Target, WbuC from Enterobacteriaceae (possibly a single domain of the protein): MKVSFVSQDDFENLIQEAFASVRLRSHLLLHESPNDAVQRIMIGLVKGTYIPPHFHEFQHQWEHFHVFQGEVELMLFDSNGCLNKKVILGGQSKNIIAQISPLTPHTLVCRSPTAVIMEIKEGPFDEKCAKVIPSWSYSEDYSILSRDRIIAMMGQLSIGDRFSL

Starting binder, a nanobody numbered sequentially rather than by an antibody scheme: EVQLVESGGGLVQAGGSLRLFCAASGFTEPIFPSAWLRQAPGKRREWVALIVGGGIETYADSVKDRFTISRDNAKNTVSLQMNSLKPEDTAIYFCARPLPKGRILWGQGTQVTVSS

The two are predicted to dock like this:
């Protein structure tokens, strides 16, 4: 195929899939294999989705986030789980794109009812080395009520607070 | 069989209020993500209000502080209280609820018309 497109209909489909997902988010891969040199991932988000704080341990594992619709909040943590920075991306904010270096614990929080973003990162993807979940982070394998508690805590975090229920 | 039926639409003057209802039948689960969307003539469908998880509510900026989504698990209904209505709120309002395997069940819609 010489050219492929992503349209507003794809954004709506991503949002609908996210709404229907237990995780409240969805993915559309624009690359063909985990071995592609540049991984390009469209992500649909619904407010209430929980992305555990994480980081990437290898030098090539930068991440690029671009907000196409809605607002998300990028949260950065130190190695002990204390929030040291939060930045709104998209919507009426001045920041649309964030680029995150390796070894930087971070997460994204959906601030609007729905959002559509793109993640770009260097391949190849290796599940064993894809990302690191710090000990102070909470895993996603939990009940809906546990997720709601974590999301509520995240909404109350101020600079200097520890990521903790 | 599962079904969503909207009601409560109608004609109202600017500054007035309406309450929309979405009755769900054929569902056995008491806690569901639910949403209200609207579509004005010539516009794309807009996500207006959502209630997900154990009760996380979220609203589009255009309706925040004027609209309230509520869920009544005993009656298996979701409602949308719309206050301080504006002509720009004129639209067909749809309720939506997820189904297995990533599908969405839509109601047929109820018309809300706000006169200036």

All structures, and all judgments of whether a mutation raised, lowered or preserved binding, were computed rather than measured.

## Variant 1: V52L, G53S, T58S

In the binder's CDR2, Val52 packed against target Leu24, Gly53 grazed target Ile144, Arg147 and Asp148, and Thr58 rested on target Lys47 and Pro113. The variant was expected to bind more strongly than the starting design and became the parent. Leu52 and Ser58 kept the same partners, while Ser53 made no steady contact. A closer fit against the target's loops may have helped, but the contacts did not reveal which mutation mattered.

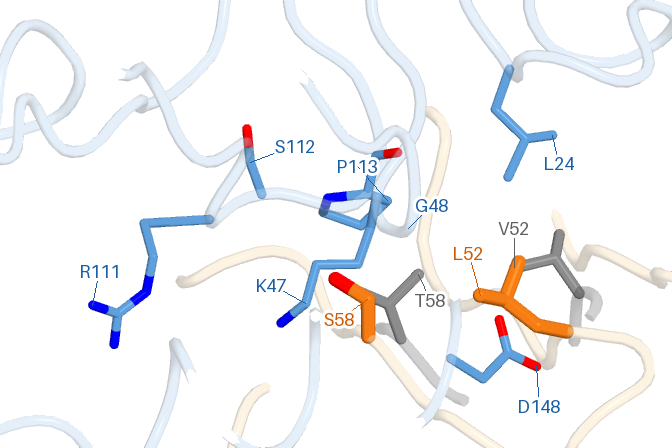
T58S and V52L near target Leu24, Lys47 and Pro113, with old side chains gray, new ones orange and target residues blue. In every panel, a dashed line is a polar contact in that particular model; the discussion ignores those that don't recur across predictions.

## Variant 2: F32S, G54D, P98K

Phe32 in CDR1 had no steady target contact, the backbone of Gly54 in CDR2 hydrogen-bonded to target Asp148, and Pro98 in CDR3 packed against target Phe19 and Ala20. The result was likely a poorer binder, and the parent was kept. Ser32 made no contact, and Lys98 retained the packing while adding a hydrogen bond to the target's Ser21 backbone. Asp54 lost glycine's hydrogen bond and placed a negative charge beside Asp148, so repulsion plausibly contributed.

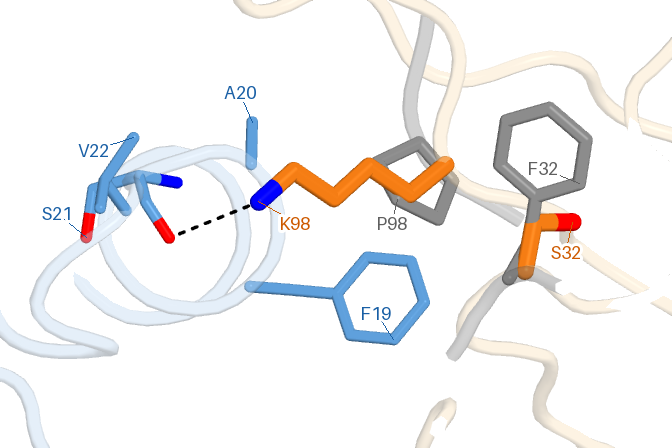
P98K and F32S, shown with target Phe19, Ala20 and Ser21.

## Variant 3: P33W, R97M, P98L

Pro33 in CDR1 and Arg97 in CDR3 only brushed target Phe19, whereas Pro98 packed against it and Ala20. The prediction was a large setback, and the mutations were dropped. No reliable binding pose emerged. Tryptophan may have been too bulky beside Phe19, although replacing two prolines could also have reshaped the binder's loops.

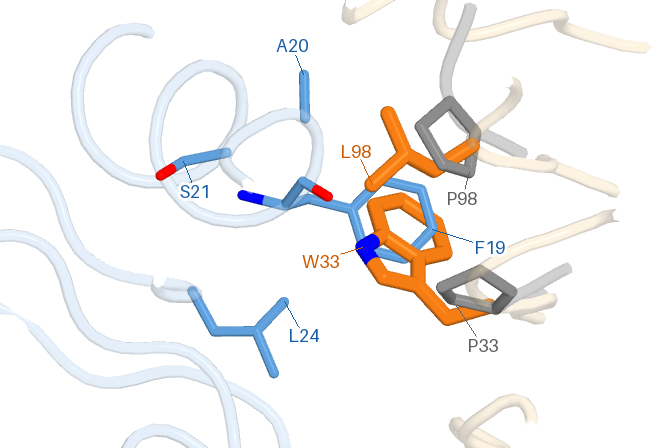
P98L and P33W laid onto the parent's pose, near target Phe19, Ala20 and Leu24.

## Variant 4: P98K, K101D

Both mutations lay in CDR3, where Pro98 contacted target Phe19 and Ala20 and Lys101 had no steady partner. The modelled interface was less stable, so the parent remained. Lys98 again kept the packing and bonded to the target's Ser21 backbone, Asp101 made no contact, and binder Ile56 gained packing against target Lys47. These contacts did not explain the decline.

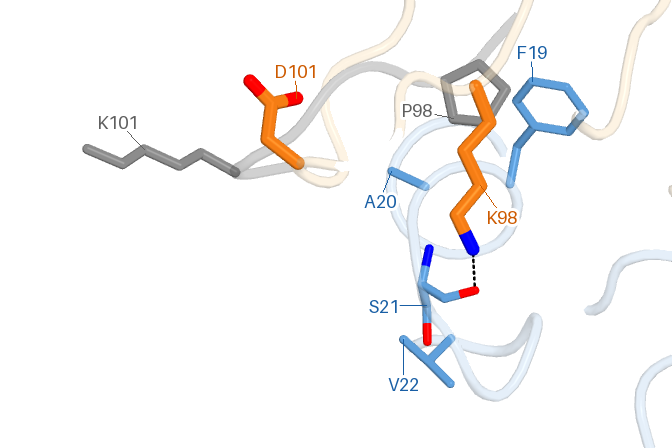
P98K and K101D, shown with target Phe19, Ala20 and Ser21.

## Variant 5: P33W, R103G, I104F

Binder Pro33 lightly touched target Phe19. In CDR3, Arg103 grazed target Ala20, and Ile104 packed against Gln16 and Phe19 on the same target helix. The variant's predicted grip was far looser, and it was discarded. Its placement on the target was uncertain. A second large loss with Trp33 suggested crowding there, but the larger Phe104 or flexible Gly103 could also have been responsible.

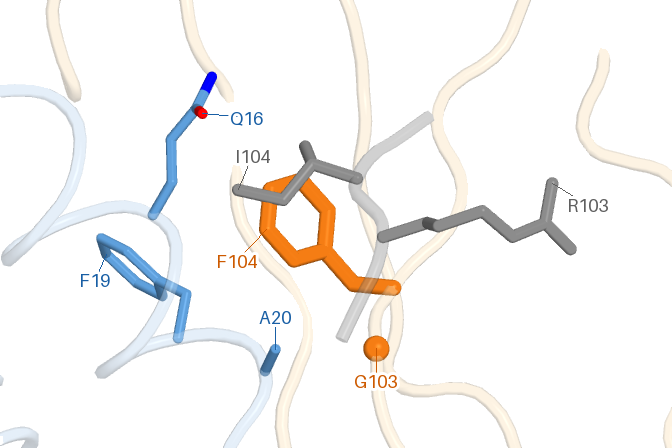
I104F and R103G, shown with target Gln16, Phe19 and Ala20.

## Variant 6: Y59L, P98M

Tyr59 in CDR2 made marginal contact with target Pro113, and binder Pro98 lay against target Phe19 and Ala20. With these mutations the modelled complex weakened, and neither was retained. Leu59 and Met98 touched the same residues as their predecessors, leaving no evident cause. Methionine's flexibility or the loss of the tyrosine ring may have left the binder's loops less well supported.

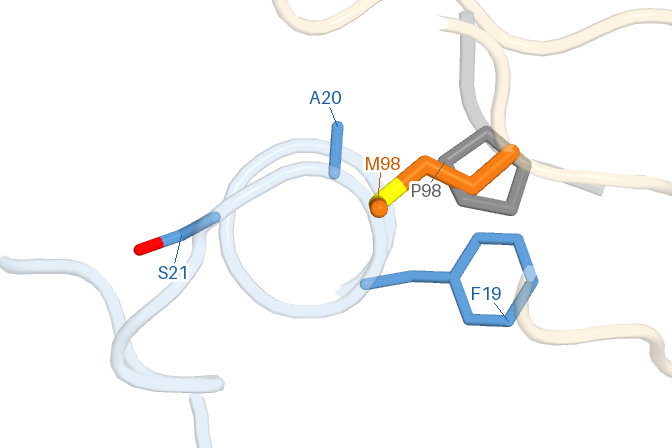
P98M beside target Phe19, Ala20 and Ser21.

## Variant 7: I31G, P98K, I104P

Ile31 in CDR1 had no steady partner, while in CDR3 Pro98 packed against target Phe19 and Ala20, and Ile104 against target Gln16 and Phe19. Binding was expected to be stronger than the parent's, and all three mutations were carried forward.

Gly31 made no contact. Lys98 hydrogen-bonded to the backbone of target Phe19, Ala20 and Ser21 and packed against Phe19 and Leu24, while Pro104 covered Phe19 and Ala20. Elsewhere, binder Arg44 gained a salt bridge to target Glu12, Leu52 reached target Lys47, and Ser58 bonded to the target's Arg111 backbone. Binder Ala35 and Leu50 lost their packing on target Phe19 and Pro113, respectively, and Trp47 lost its hydrogen bond to Glu12.

Lysine can donate hydrogen bonds to the exposed carbonyls at a helix end. Because P98K had also appeared in two poorer variants, any benefit probably depended on context, perhaps on Pro104 shaping CDR3.

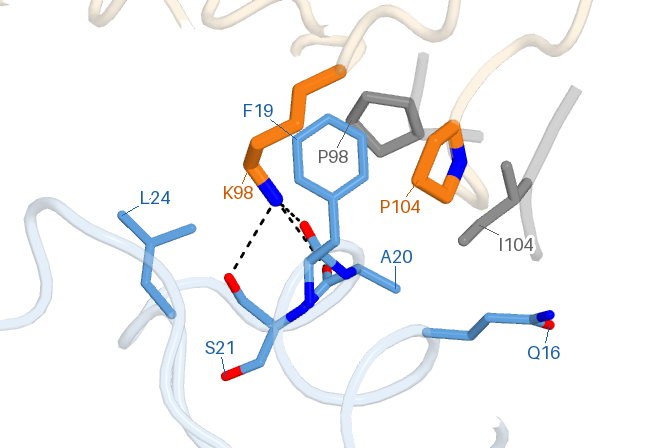
P98K and I104P near target Gln16, Phe19, Ala20, Ser21 and Leu24.

## Variant 8: I56V, S58T

In the new parent's CDR2, Ile56 packed against Ile151 and Ala152 on a target helix. Ser58 contacted target Lys47 and Pro113 and bonded to the Arg111 backbone. The variant was likely a much poorer binder and was set aside. Thr58 preserved serine's contacts, but the shorter Val56 no longer held a steady one. Losing touch with that helix may have been costly, though strain from threonine's extra methyl group could not be excluded.

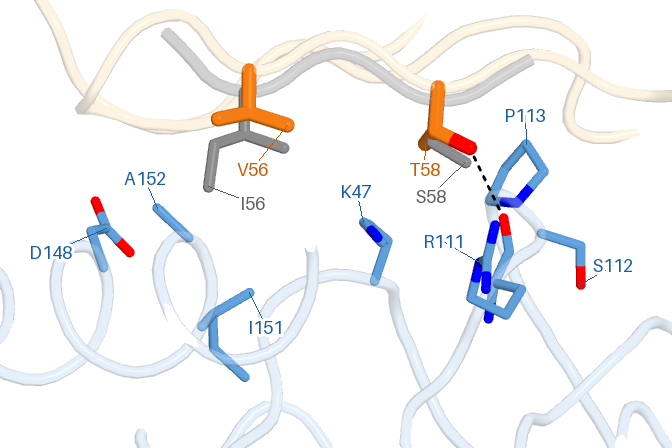
S58T and I56V, shown with target Lys47, Arg111, Pro113, Ile151 and Ala152.

## Variant 9: L52R, Y59V

Binder Leu52 packed against Lys47 and Gly48 in a target loop, and Tyr59 skimmed target Pro113. The computed outcome was a major setback, leaving the parent in place. The variant had no dependable pose. Arg52 would have brought a long, positively charged side chain close to Lys47, a plausible conflict, but Y59V may also have contributed.

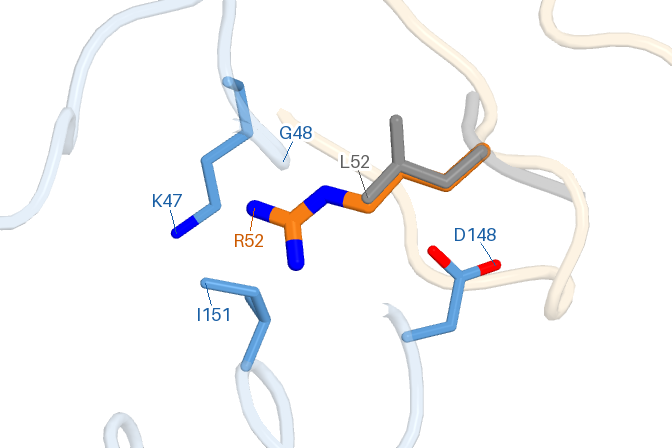
L52R laid onto the parent's pose, near target Lys47 and Gly48.

## Variant 10: I56W, Y59P, A96L

Binder Ile56 rested on target Ile151 and Ala152, Tyr59 grazed target Pro113, and Ala96 in CDR3 packed against target Phe19. The interface was predicted to be far less stable, and the variant was not kept. Its pose could not be assigned with confidence. Trp56 and Leu96 both added bulk at existing contacts, and Pro59 removed a backbone hydrogen-bond donor, so any of the three could have disrupted the fit.

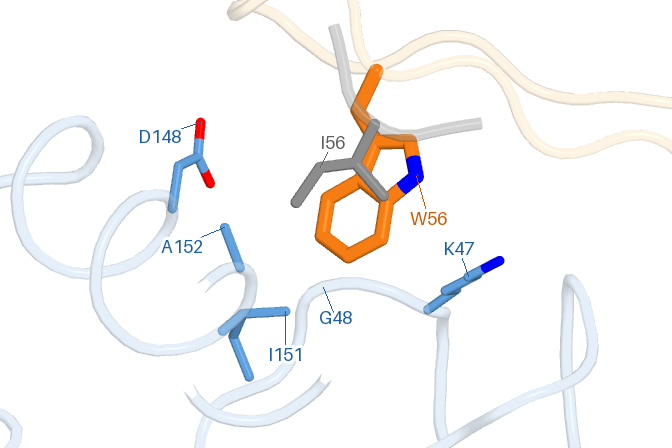
I56W, shown with target Lys47, Asp148, Ile151 and Ala152.

## Variant 11: P33I, R103T

Binder Pro33 had only a glancing contact with target Phe19, and Arg103 now formed a salt bridge with target Glu17. The modelled grip was tighter than before, making this variant the parent. Ile33 packed against target Leu24, while Thr103 had no steady partner. Binder Leu50 regained target Pro113, Ser53 hydrogen-bonded to target Asp148, and framework Trp106 packed against target Phe19. These gains apparently outweighed the lost salt bridge, and isoleucine may have supplied hydrophobic reach without tryptophan's bulk.

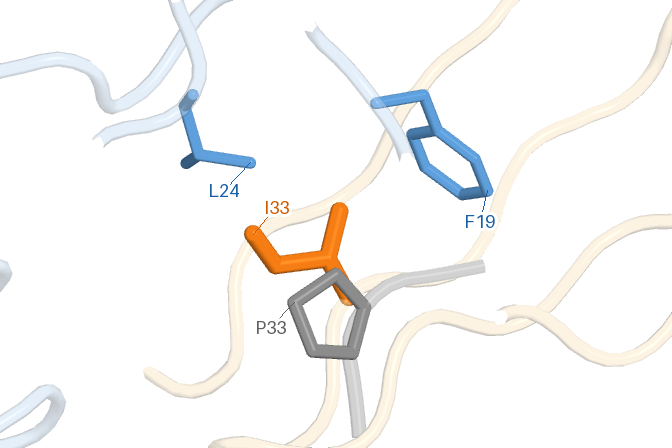
P33I beside target Phe19 and Leu24.

## Variant 12: I56E, S58A, K98T

Binder Ile56 contacted target Ile151 and Ala152, and Ser58 lay against target Lys47 and Pro113 while bonding to the Arg111 backbone. Lys98 packed against target Phe19 and bonded to the Ala20 backbone. The complex was predicted to hold about as well as before, and the parent was retained.

Glu56 still reached Ala152, unlike the earlier valine. Ala58 lost the hydrogen bond but packed against target Lys47, Ser112 and Pro113, and Thr98 both packed against Phe19 and bonded to its backbone. Sufficient reach at position 56 and small size at 58 may have mattered more than exact chemistry.

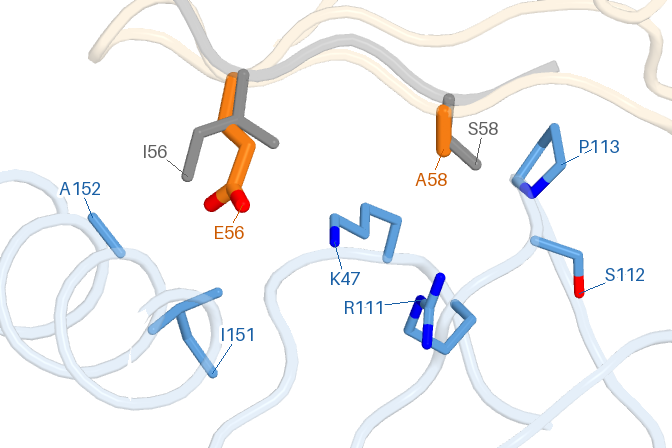
S58A and I56E near target Lys47, Ser112, Pro113, Ile151 and Ala152.

## Variant 13: I33V, P100M

Binder Ile33 packed against target Leu24, and Pro100 in CDR3 against target Ile144. Expected binding was on par with that of the parent, which was kept. Val33 touched both Phe19 and Leu24, Met100 stayed on Ile144, and binder Lys98 gained packing against target Ala20. Both substitutions preserved nonpolar contact, which probably accounted for the similar result.

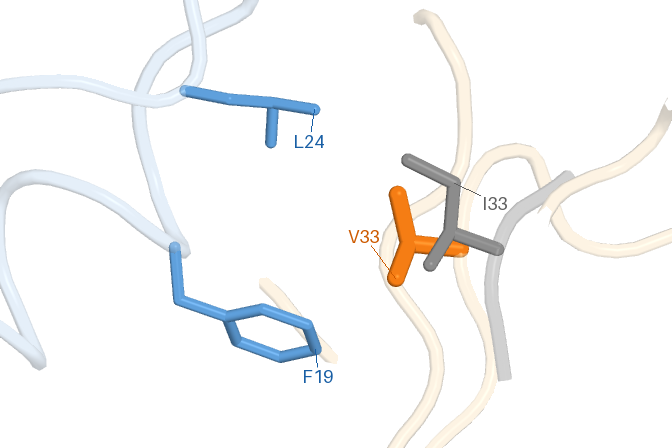
I33V beside target Phe19 and Leu24.

## Variant 14: S53W, R97K

Binder Ser53 hydrogen-bonded to target Asp148 through its backbone and side chain, while Arg97 brushed target Phe19. The variant was likely comparable to the parent and did not replace it. Trp53 gave up those bonds and packed against target Leu145, and Lys97 remained peripheral. New hydrophobic contact may have offset the lost polar interactions.

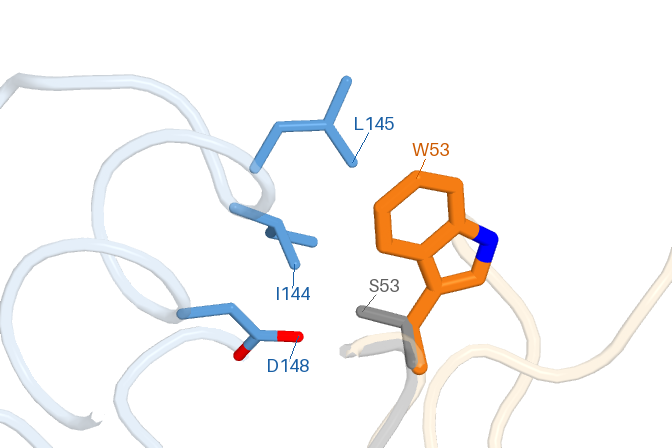
S53W near target Ile144, Leu145 and Asp148.

## Variant 15: R97Q, K98N, P100R

In CDR3, Arg97 grazed target Phe19, Lys98 packed against Phe19 and bonded to the target's Ala20 backbone, and Pro100 lay on target Ile144. The change was predicted to be neutral and was not adopted. Gln97 remained marginal, while Asn98 packed against Phe19 and Ala20 and bonded to their backbone. Arg100 kept Ile144 and bonded to the target's Tyr142 backbone, and binder Ala35 regained Phe19. The added contacts may have been offset by the cost of ordering a more flexible loop.

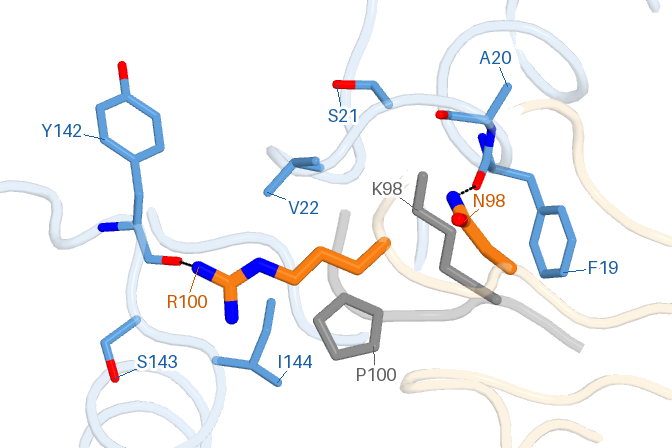
K98N and P100R, shown with target Phe19, Ala20, Tyr142 and Ile144.

## Final design and target preferences

Variant 11 was the best design overall, with a confidently modelled interface and much stronger predicted binding than the starting nanobody. It carried I31G, P33I, V52L, G53S, T58S, P98K, R103T and I104P.

Final sequence: EVQLVESGGGLVQAGGSLRLFCAASGFTEPGFISAWLRQAPGKRREWVALILSGGIESYADSVKDRFTISRDNAKNTVSLQMNSLKPEDTAIYFCARKLPKGTPLWGQGTQVTVSS

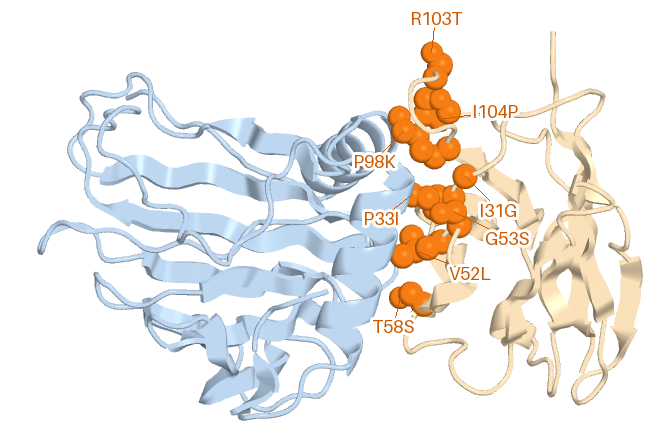
The final complex, with the target pale blue, the binder pale orange and side chains that differ from the start as orange spheres.

Because mutations were always combined, preferences at single positions remain inferences. The predictions favored nonpolar packing around target Phe19, supplied by binder Trp47, Ala96, Pro104 and Trp106, with isoleucine or valine at position 33 against target Leu24. Once Pro104 was present, lysine, threonine or asparagine at binder position 98 could bond to the backbone at the end of the Phe19 helix. Framework Arg44 complemented target Asp9 and Glu12.

In CDR2, the models favored leucine at 52 and a small serine or alanine at 58 against the target's Lys47 and Pro113 loops. They also favored Gly54 beside target Asp148 and a side chain at 56 long enough to reach target Ala152. Binder positions 53 and 100 accepted varied chemistry.

The predictions argued against tryptophan at binder position 33, negative charge at 54, arginine at 52, and valine at 56 paired with threonine at 58. Added bulk at 56 and 96 was also suspect, as was replacing Tyr59, which occurred only in variants predicted to bind less well.